The target is an RNA-binding S4 domain-containing protein from Flavobacteriia.

Target sequence: MDKKNFKLKEGQPYITLNNLLQVVGIAQTGGHAKIIIQNEEVLVNGLVETRIRNKLVIGDVINTNNIQIEIE

Starting antibody Fv, numbered sequentially along each chain: VH: QVQLVQSGAEVKKPGASVKVSCKAFGYTFTNYQIHWVRQAPGQGLEWVGWIYPLAGVANYAQKFQGRVTMTRDTSISTAYMELSRLRSDDTAVYYCARLNITMHALDIWGQGTMVTVSS VL: DIQMTQSPSSVSASVGDRVTIACRASESIEKRLNWYQQRPGKAPQLLIYAASKLYSGVPSRFSGSGSGTDFTLTINSLQPEDFATYYCQQTNNRLSTFGGGTKLEIK

Structure prediction before any mutation:
Amino acid sequence: MDKKNFKLKEGQPYITLNNLLQVVGIAQTGGHAKIIIQNEEVLVNGLVETRIRNKLVIGDVINTNNIQIEIE
Amino acid sequence: QVQLVQSGAEVKKPGASVKVSCKAFGYTFTNYQIHWVRQAPGQGLEWVGWIYPLAGVANYAQKFQGRVTMTRDTSISTAYMELSRLRSDDTAVYYCARLNITMHALDIWGQGTMVTVSS
Amino acid sequence: DIQMTQSPSSVSASVGDRVTIACRASESIEKRLNWYQQRPGKAPQLLIYAASKLYSGVPSRFSGSGSGTDFTLTINSLQPEDFATYYCQQTNNRLSTFGGGTKLEIK
């Protein structure tokens, strides 16, 4: 399992789940991210997450496609 | 069978710390959050926090921030809760419970650990 | 943190009665609301998840309803084993809060 960190920009309180998947390259488009999320392929803090625009904050852990991403 | 087994009762003086263990059986320990919930005698349930054993990430109720630490040892499928600077109103039964990842609900509970803080 | 207010704090009822217990959240939690039963001297047990879904093995006389901020647990035709304390719980991927509990006593 690959482990990565994603750092929020200065002053940015969160990133949405769909945007995270695109920025890190797991999803090629918003439509691709939506499919991954709605197919229950994404865990946030160990829970299946299906809300496409779920807000991710510092300390959240996302698991998908054998990748683990920690928000920092 | 799926179960959580907790360490035995503890008696502590004010100002001390306590560390309660919760050992998981019959399922993949790392896949499920472990929550800690306490209950003072004759009182309701109070959520303390959770740990996600796969990542080792924890989150705590605001009331306990700075006094509680949740850890785990994945090699023995065991979660821990440590509460420091104990006071008499920390006297409670402390439960661990597993969060079901699709139900988002605590489906398996430990037997509870009585922690008594007395001067 | 989200506050969960549970009412009544206690209720006295007879076998065969219908009992309704209320739970209110301080902000919308959609359907992220669970119900637990705790018999004296025992750990809590899950009854209902996602506001209205019965956990495996829970009798059909239990039902849950609600969405947003207002939720209810209903027990139709109360049985002797239902005398216990009931808790609602909100949970999300970061924090959780229990209601204060409702003790159901035999009249």
């Amino acid at each position: 399992m690959d482990k990565k960190n994603f750092k929020l920009k200065e002053g940015q309180p969160y990133i949405t789940l769909n945007n995270l998947l695109q920025v890190v390259g797991i999803a090629q488009t918003g439509g691709h991210a939506k499919i991954i999320i709605q197919n229950e392929e994404v865990l946030v803090n160990g829970l299946v997450e299906t809300r496409i625009r779920n807000k991710l904050v510092i300390g959240d852990v996302i698991n998908t496609n054998n990748i683990q991403i920690e928000i920092e | 069978q799926v179960q959580l087994v907790q360490s035995g009762a503890e008696v502590k003086k004010p100002g001390a710390s306590v560390k309660v263990s919760c050992k998981a059986f019959g399922y993949t320990f790392t896949n499920y959050q472990i929550h800690w919930v306490r209950q003072a005698p004759g009182q309701g349930l109070e959520w303390v926090g959770w740990i996600y054993p796969l990542a080792g990430v924890a989150n705590y109720a605001q009331k306990f921030q700075g006094r509680v630490t949740m850890t785990r040892d994945t090699s023995i499928s065991t979660a821990y809760m440590e509460l420091s600077r104990l006071r008499s109103d920390d006297t409670a039964v402390y439960y661990c419970a597993r969060l079901n990842i699709t139900m988002h609900a605590l489906d398996i509970w430990g037997q509870g650990t009585m922690v008594t803080v007395s001067s | 943190d989200i506050q969960m207010t549970q009412s009544p704090s206690s209720v006295s009822a007879s076998v065969g009665d219908r009992v309704t217990i209320a739970c209110r959240a301080s902000e919308s939690i959609e359907k992220r609301l669970n119900w637990y039963q705790q018999r004296p001297g025992k750990a809590p047990q899950l009854l209902i998840y996602a506001a209205s879904k019965l956990y495996s093995g829970v009798p059909s006389r239990f039902s849950g309803s609600g969405s947003g901020t207002d939720f209810t647990l209903t027990i139709n035709s109360l049985q002797p084993e239902d005398f216990a304390t009931y808790y609602c719980q909100q949970t999300n991927n970061r924090l959780s809060t229990f209601g204060g509990g409702t003790k159901l006593e035999i009249k």

All structures and binding outcomes here are computed predictions, untested by experiment.

What does heavy-chain Y52R do to the starting design, the first baseline?

Result: It is predicted to destabilize the complex greatly. The tyrosine, in CDR-H2, rests against target N45 and G46. A flexible, charged arginine may replace that flat ring poorly, but the variant has no reliable pose to confirm this.

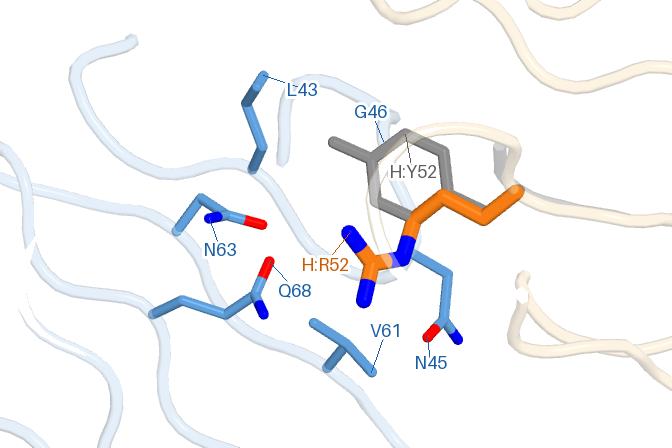
Heavy-chain Y52R overlaid on the baseline pose near target N45, G46 and V61, with the old side chain gray, the new orange and target residues blue. Here and below, any dashes link polar atoms that lie close in one sampled model; the discussion ignores those that don't recur across predictions.

How does heavy-chain L54F fare in the same loop?

Result: It is expected to reduce affinity. Leucine touches target M1. The rigid ring may fit less well, though its placement is uncertain.

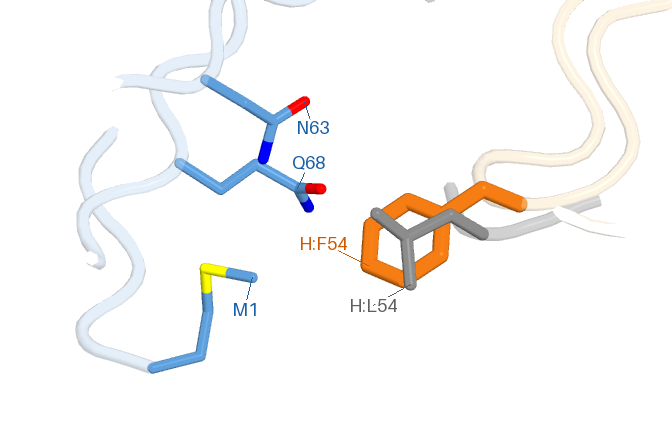
Heavy-chain L54F near target M1, N63 and Q68.

What follows from light-chain R94H in CDR-L3?

Result: Predicted affinity is about unchanged, so the baseline keeps arginine. That residue hydrogen-bonds to the target's K55 backbone, touches V57 and forms a salt bridge with D60. Histidine lies against target V57 and D60 and hydrogen-bonds to the latter, which may compensate. Heavy-chain L54 also loses contact with target M1.

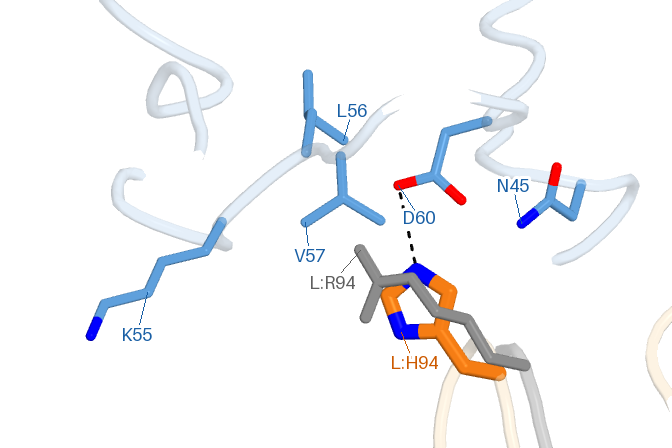
Light-chain R94H beside target K55, V57 and D60.

What happens with heavy-chain I101P in CDR-H3?

Result: It is expected to enhance affinity greatly and enters the baseline. Isoleucine only grazes target G46, L47 and V48. With proline, the backbone hydrogen-bonds to that of target V48, and heavy-chain Q33 gains contact with target L47. Proline restricts backbone motion, so it probably holds the loop in a shape that suits this pairing.

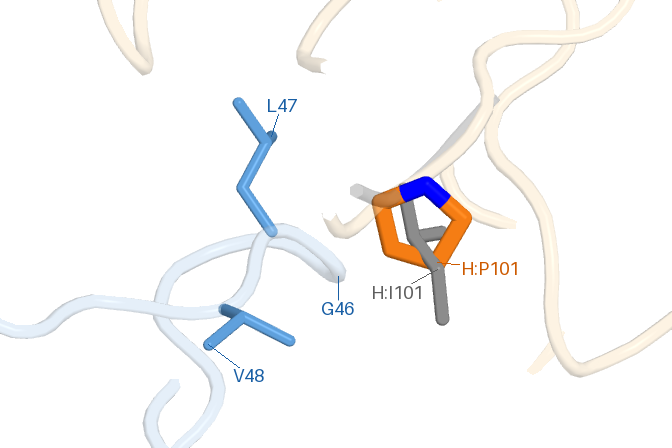
Heavy-chain I101P beside target G46, L47 and V48.

How does this baseline respond to heavy-chain A55F in CDR-H2?

Result: The edit is predicted to destabilize the complex severely. Alanine touches target V61, while phenylalanine also reaches target N63 and Q68. Heavy-chain L54 meanwhile loses target M1, suggesting that the loop shifts to make room for the ring.

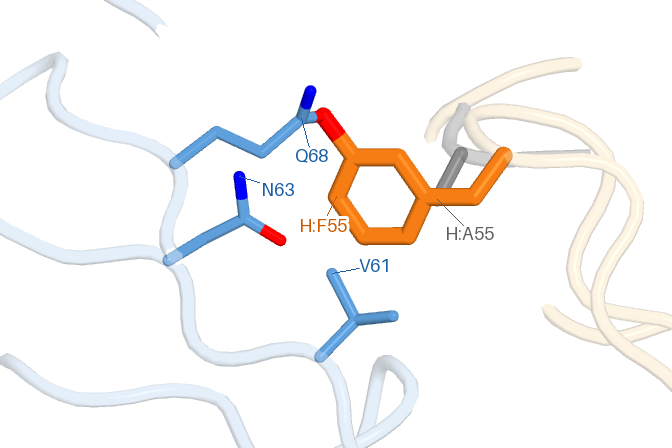
Heavy-chain A55F against target V61, N63 and Q68.

What does a larger aromatic ring do in heavy-chain Y52W?

Result: It is expected to reduce affinity. Tryptophan keeps the contacts with target N45 and G46 and adds V61 and N63. These contacts alone do not explain the decline.

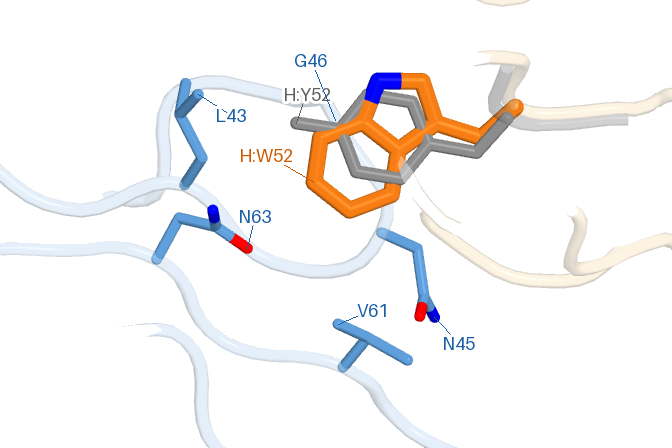
Heavy-chain Y52W among target N45, G46, V61 and N63.

And what does tryptophan do in light-chain R94W?

Result: This variant is predicted to destabilize the complex strongly. The ring lies against target N45 and D60, but the salt bridge to D60 and the hydrogen bond to K55 disappear. Heavy-chain Q33 also loses target L47. Packing seems a poor substitute for polar bonds beside an aspartate.

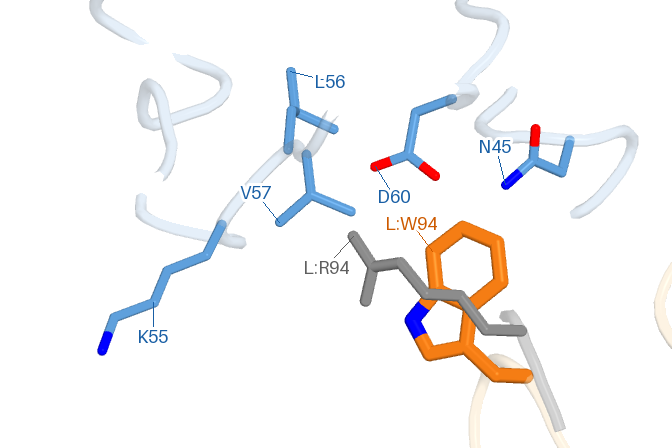
Light-chain R94W near target N45, K55 and D60.

How does heavy-chain A55W compare with the baseline?

Result: It is expected to reduce affinity sharply. No dependable pose emerges, but together with the phenylalanine variant, this suggests little spare room where alanine meets target V61.

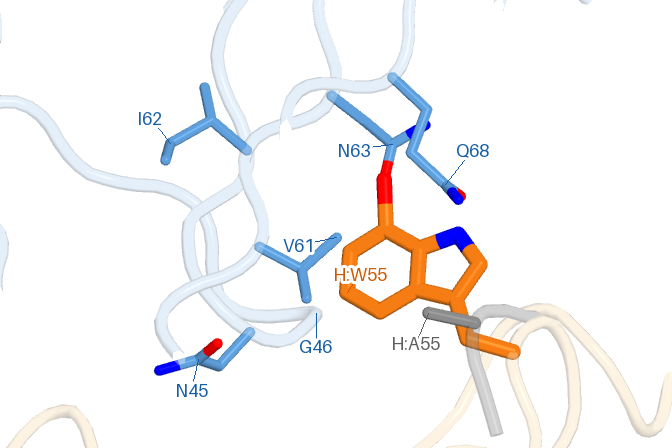
Heavy-chain A55W near target V61, N63 and Q68.

What comes of pairing heavy-chain L54T with light-chain R94E?

Result: Together they are predicted to destabilize the complex greatly. Threonine gives up target M1 and only brushes Q68. Glutamate loses the bonds to target K55 and D60 and finds no lasting partner. Heavy-chain Y52 gains target V61, while heavy-chain Q33 loses target L47. Repulsion from target D60 is plausible, but the edits' effects cannot be separated.

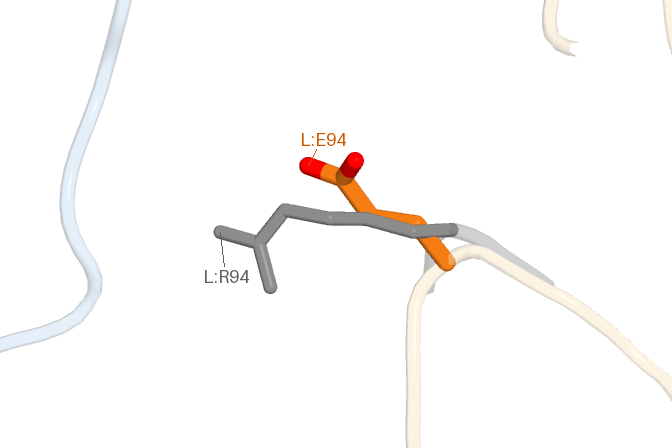
Light-chain R94E, with the baseline overlaid on the new pose and no target residue close enough to draw.

What about heavy-chain Y52A with light-chain R94K?

Result: The pair is expected to reduce affinity substantially. Alanine removes the ring covering target N45 and G46. Lysine keeps a positive charge but may not span target K55 and D60 as arginine does. The pose is uncertain, as is each edit's share.

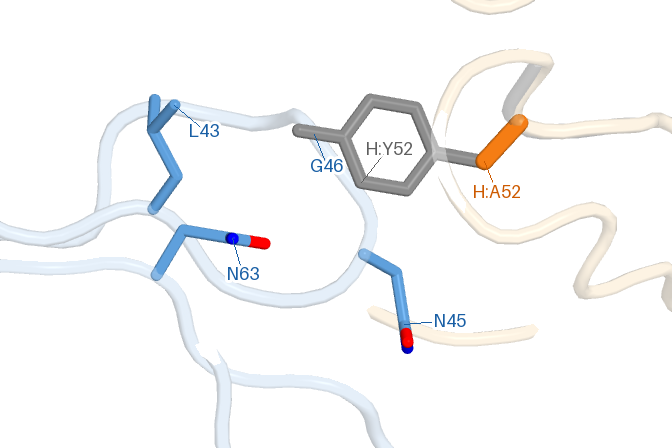
Heavy-chain Y52A overlaid on the baseline pose near target N45 and G46.

Does heavy-chain T30I in CDR-H1 alter the prediction?

Result: Predicted stability stays about the same, and the edit is not kept. Neither residue makes sustained contact with the target. Heavy-chain Q33 loses target L47 at little apparent cost.

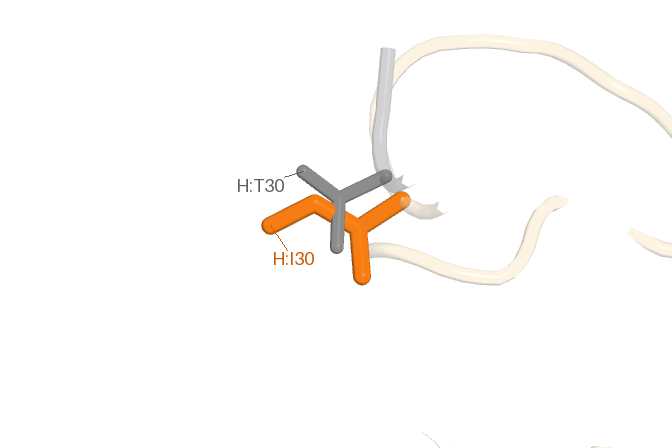
Heavy-chain T30I, with no target residue close enough to draw.

How do heavy-chain L54T and T102L fare together?

Result: They are predicted to destabilize the complex. Position 54 again trades target M1 for a glancing contact with Q68, while the new CDR-H3 leucine touches target V48 as threonine does. The lost hydrophobic contact may matter, but neither edit is tested alone.

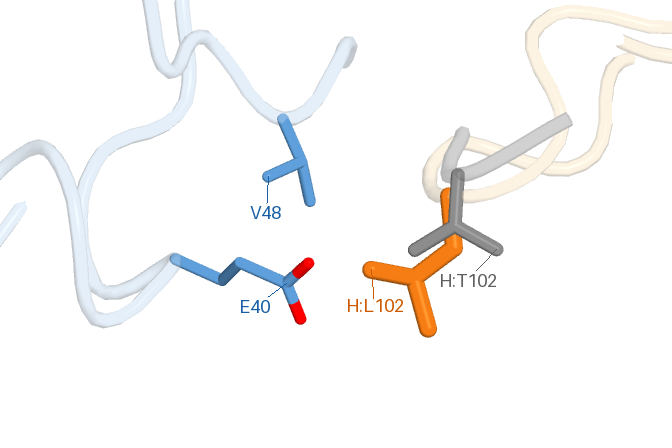
Heavy-chain T102L near target E40 and V48.

What is the effect of light-chain N93D with R94N?

Result: The combination is expected to reduce affinity. Position 93 exchanges a backbone hydrogen bond to target N45 and contact with L47 for a salt bridge to target R51. Position 94 hydrogen-bonds to target N45 instead of holding K55 and D60, and heavy-chain Q33 loses target L47. The new bonds apparently do not repay the losses.

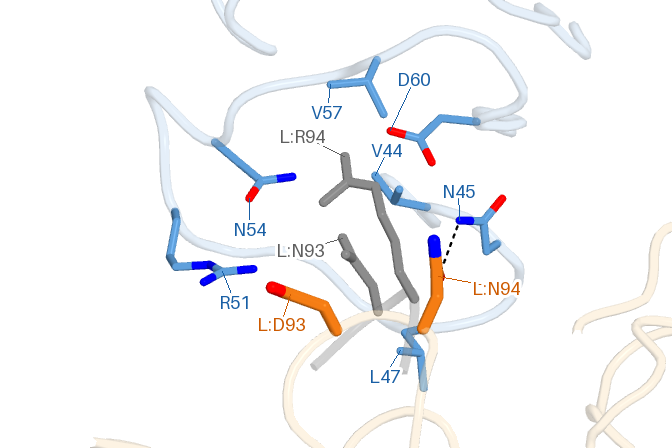
Light-chain N93D and R94N among target N45, L47, R51 and D60.

What does adding a charge through heavy-chain N31D do?

Result: Expected affinity is essentially unchanged, and the baseline stands. Both residues only skim target G46, so this CDR-H1 position probably contributes little.

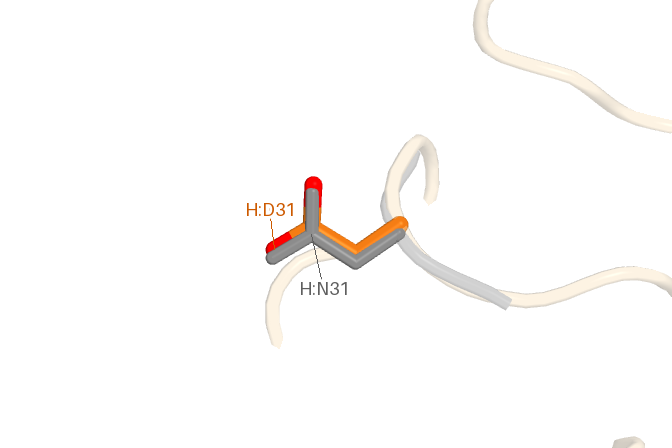
Heavy-chain N31D, with no target residue near enough to show.

How does a ring with a hydroxyl fare in heavy-chain A55Y?

Result: It is predicted to destabilize the complex greatly. The variant cannot be placed reliably, but bulk beside target V61 is the likely problem shared by all three aromatic replacements for this alanine.

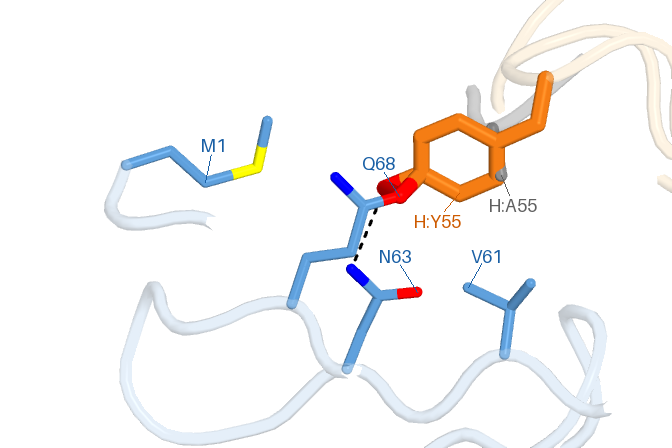
Heavy-chain A55Y near target V61, N63 and Q68.

What happens with light-chain R32Y in CDR-L1?

Result: The edit is predicted to stabilize the complex and joins the baseline. Arginine puts a positive charge near target R51, whereas tyrosine rests against that residue. Light-chain N92 also gains backbone and side-chain hydrogen bonds to it. Relief of repulsion and the affinity of aromatic rings for arginine probably both contribute to this prediction.

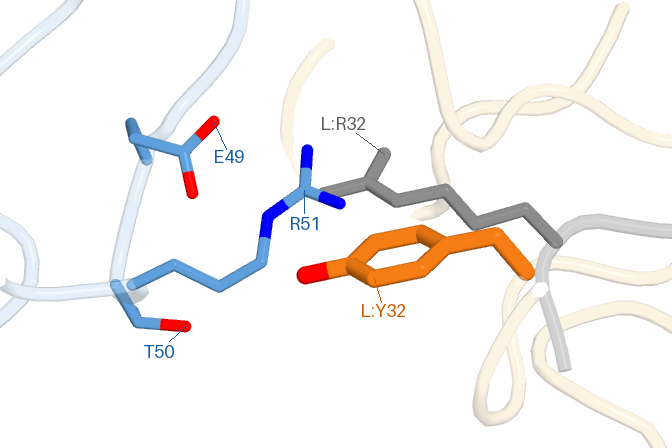
Light-chain R32Y beside target E49, T50 and R51.

What follows from heavy-chain V57N with light-chain N92Y?

Result: The pair is expected to enhance affinity and is carried forward. In CDR-H2, asparagine keeps valine's contact with target V61 and adds hydrogen bonds to target N45 and the G59 backbone. In CDR-L3, tyrosine retains the backbone hydrogen bond to target R51 and replaces the side-chain bond with packing. Light-chain E30 loses its salt bridge to target R51. Either edit, or both, could account for the gain.

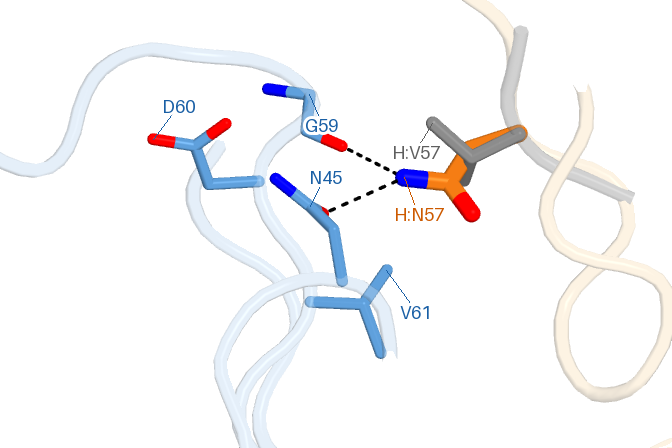
Heavy-chain V57N beside target N45, G59 and V61.

The best design overall carries heavy-chain V57N and I101P with light-chain R32Y and N92Y, which together are expected to enhance affinity greatly over the start.

Final sequence: VH: QVQLVQSGAEVKKPGASVKVSCKAFGYTFTNYQIHWVRQAPGQGLEWVGWIYPLAGNANYAQKFQGRVTMTRDTSISTAYMELSRLRSDDTAVYYCARLNPTMHALDIWGQGTMVTVSS VL: DIQMTQSPSSVSASVGDRVTIACRASESIEKYLNWYQQRPGKAPQLLIYAASKLYSGVPSRFSGSGSGTDFTLTINSLQPEDFATYYCQQTYNRLSTFGGGTKLEIK

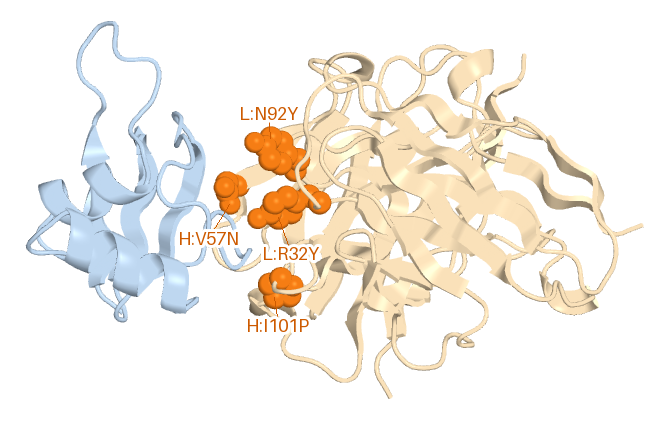
The final complex, with the target pale blue, the binder pale orange and side chains that differ from the start as orange spheres.

The predictions favor a binder that grips the target loop from N45 to V48. Heavy-chain W50 and Y52 supply aromatic packing, with tyrosine preferred to tryptophan or arginine at 52. Heavy-chain Q33, P101 and H104 hydrogen-bond to the loop's backbone and join heavy-chain L99 around target L47. Proline at 101 brings the largest predicted gain.

Against the target strand carrying V61, they favor a small alanine at heavy-chain 55. Target D60 suits a hydrogen-bond donor such as arginine at light-chain 94, with histidine comparable in the starting design. Target R51 suits a neutral aromatic at light-chain 32. Asparagine at heavy-chain 57 and tyrosine at light-chain 92 are supported only as a pair.

The predictions argue against aromatic bulk at heavy-chain 54 and especially 55, a positive charge facing target R51, and edits that abandon the polar bond to target D60. Touching more target residues is not enough on its own.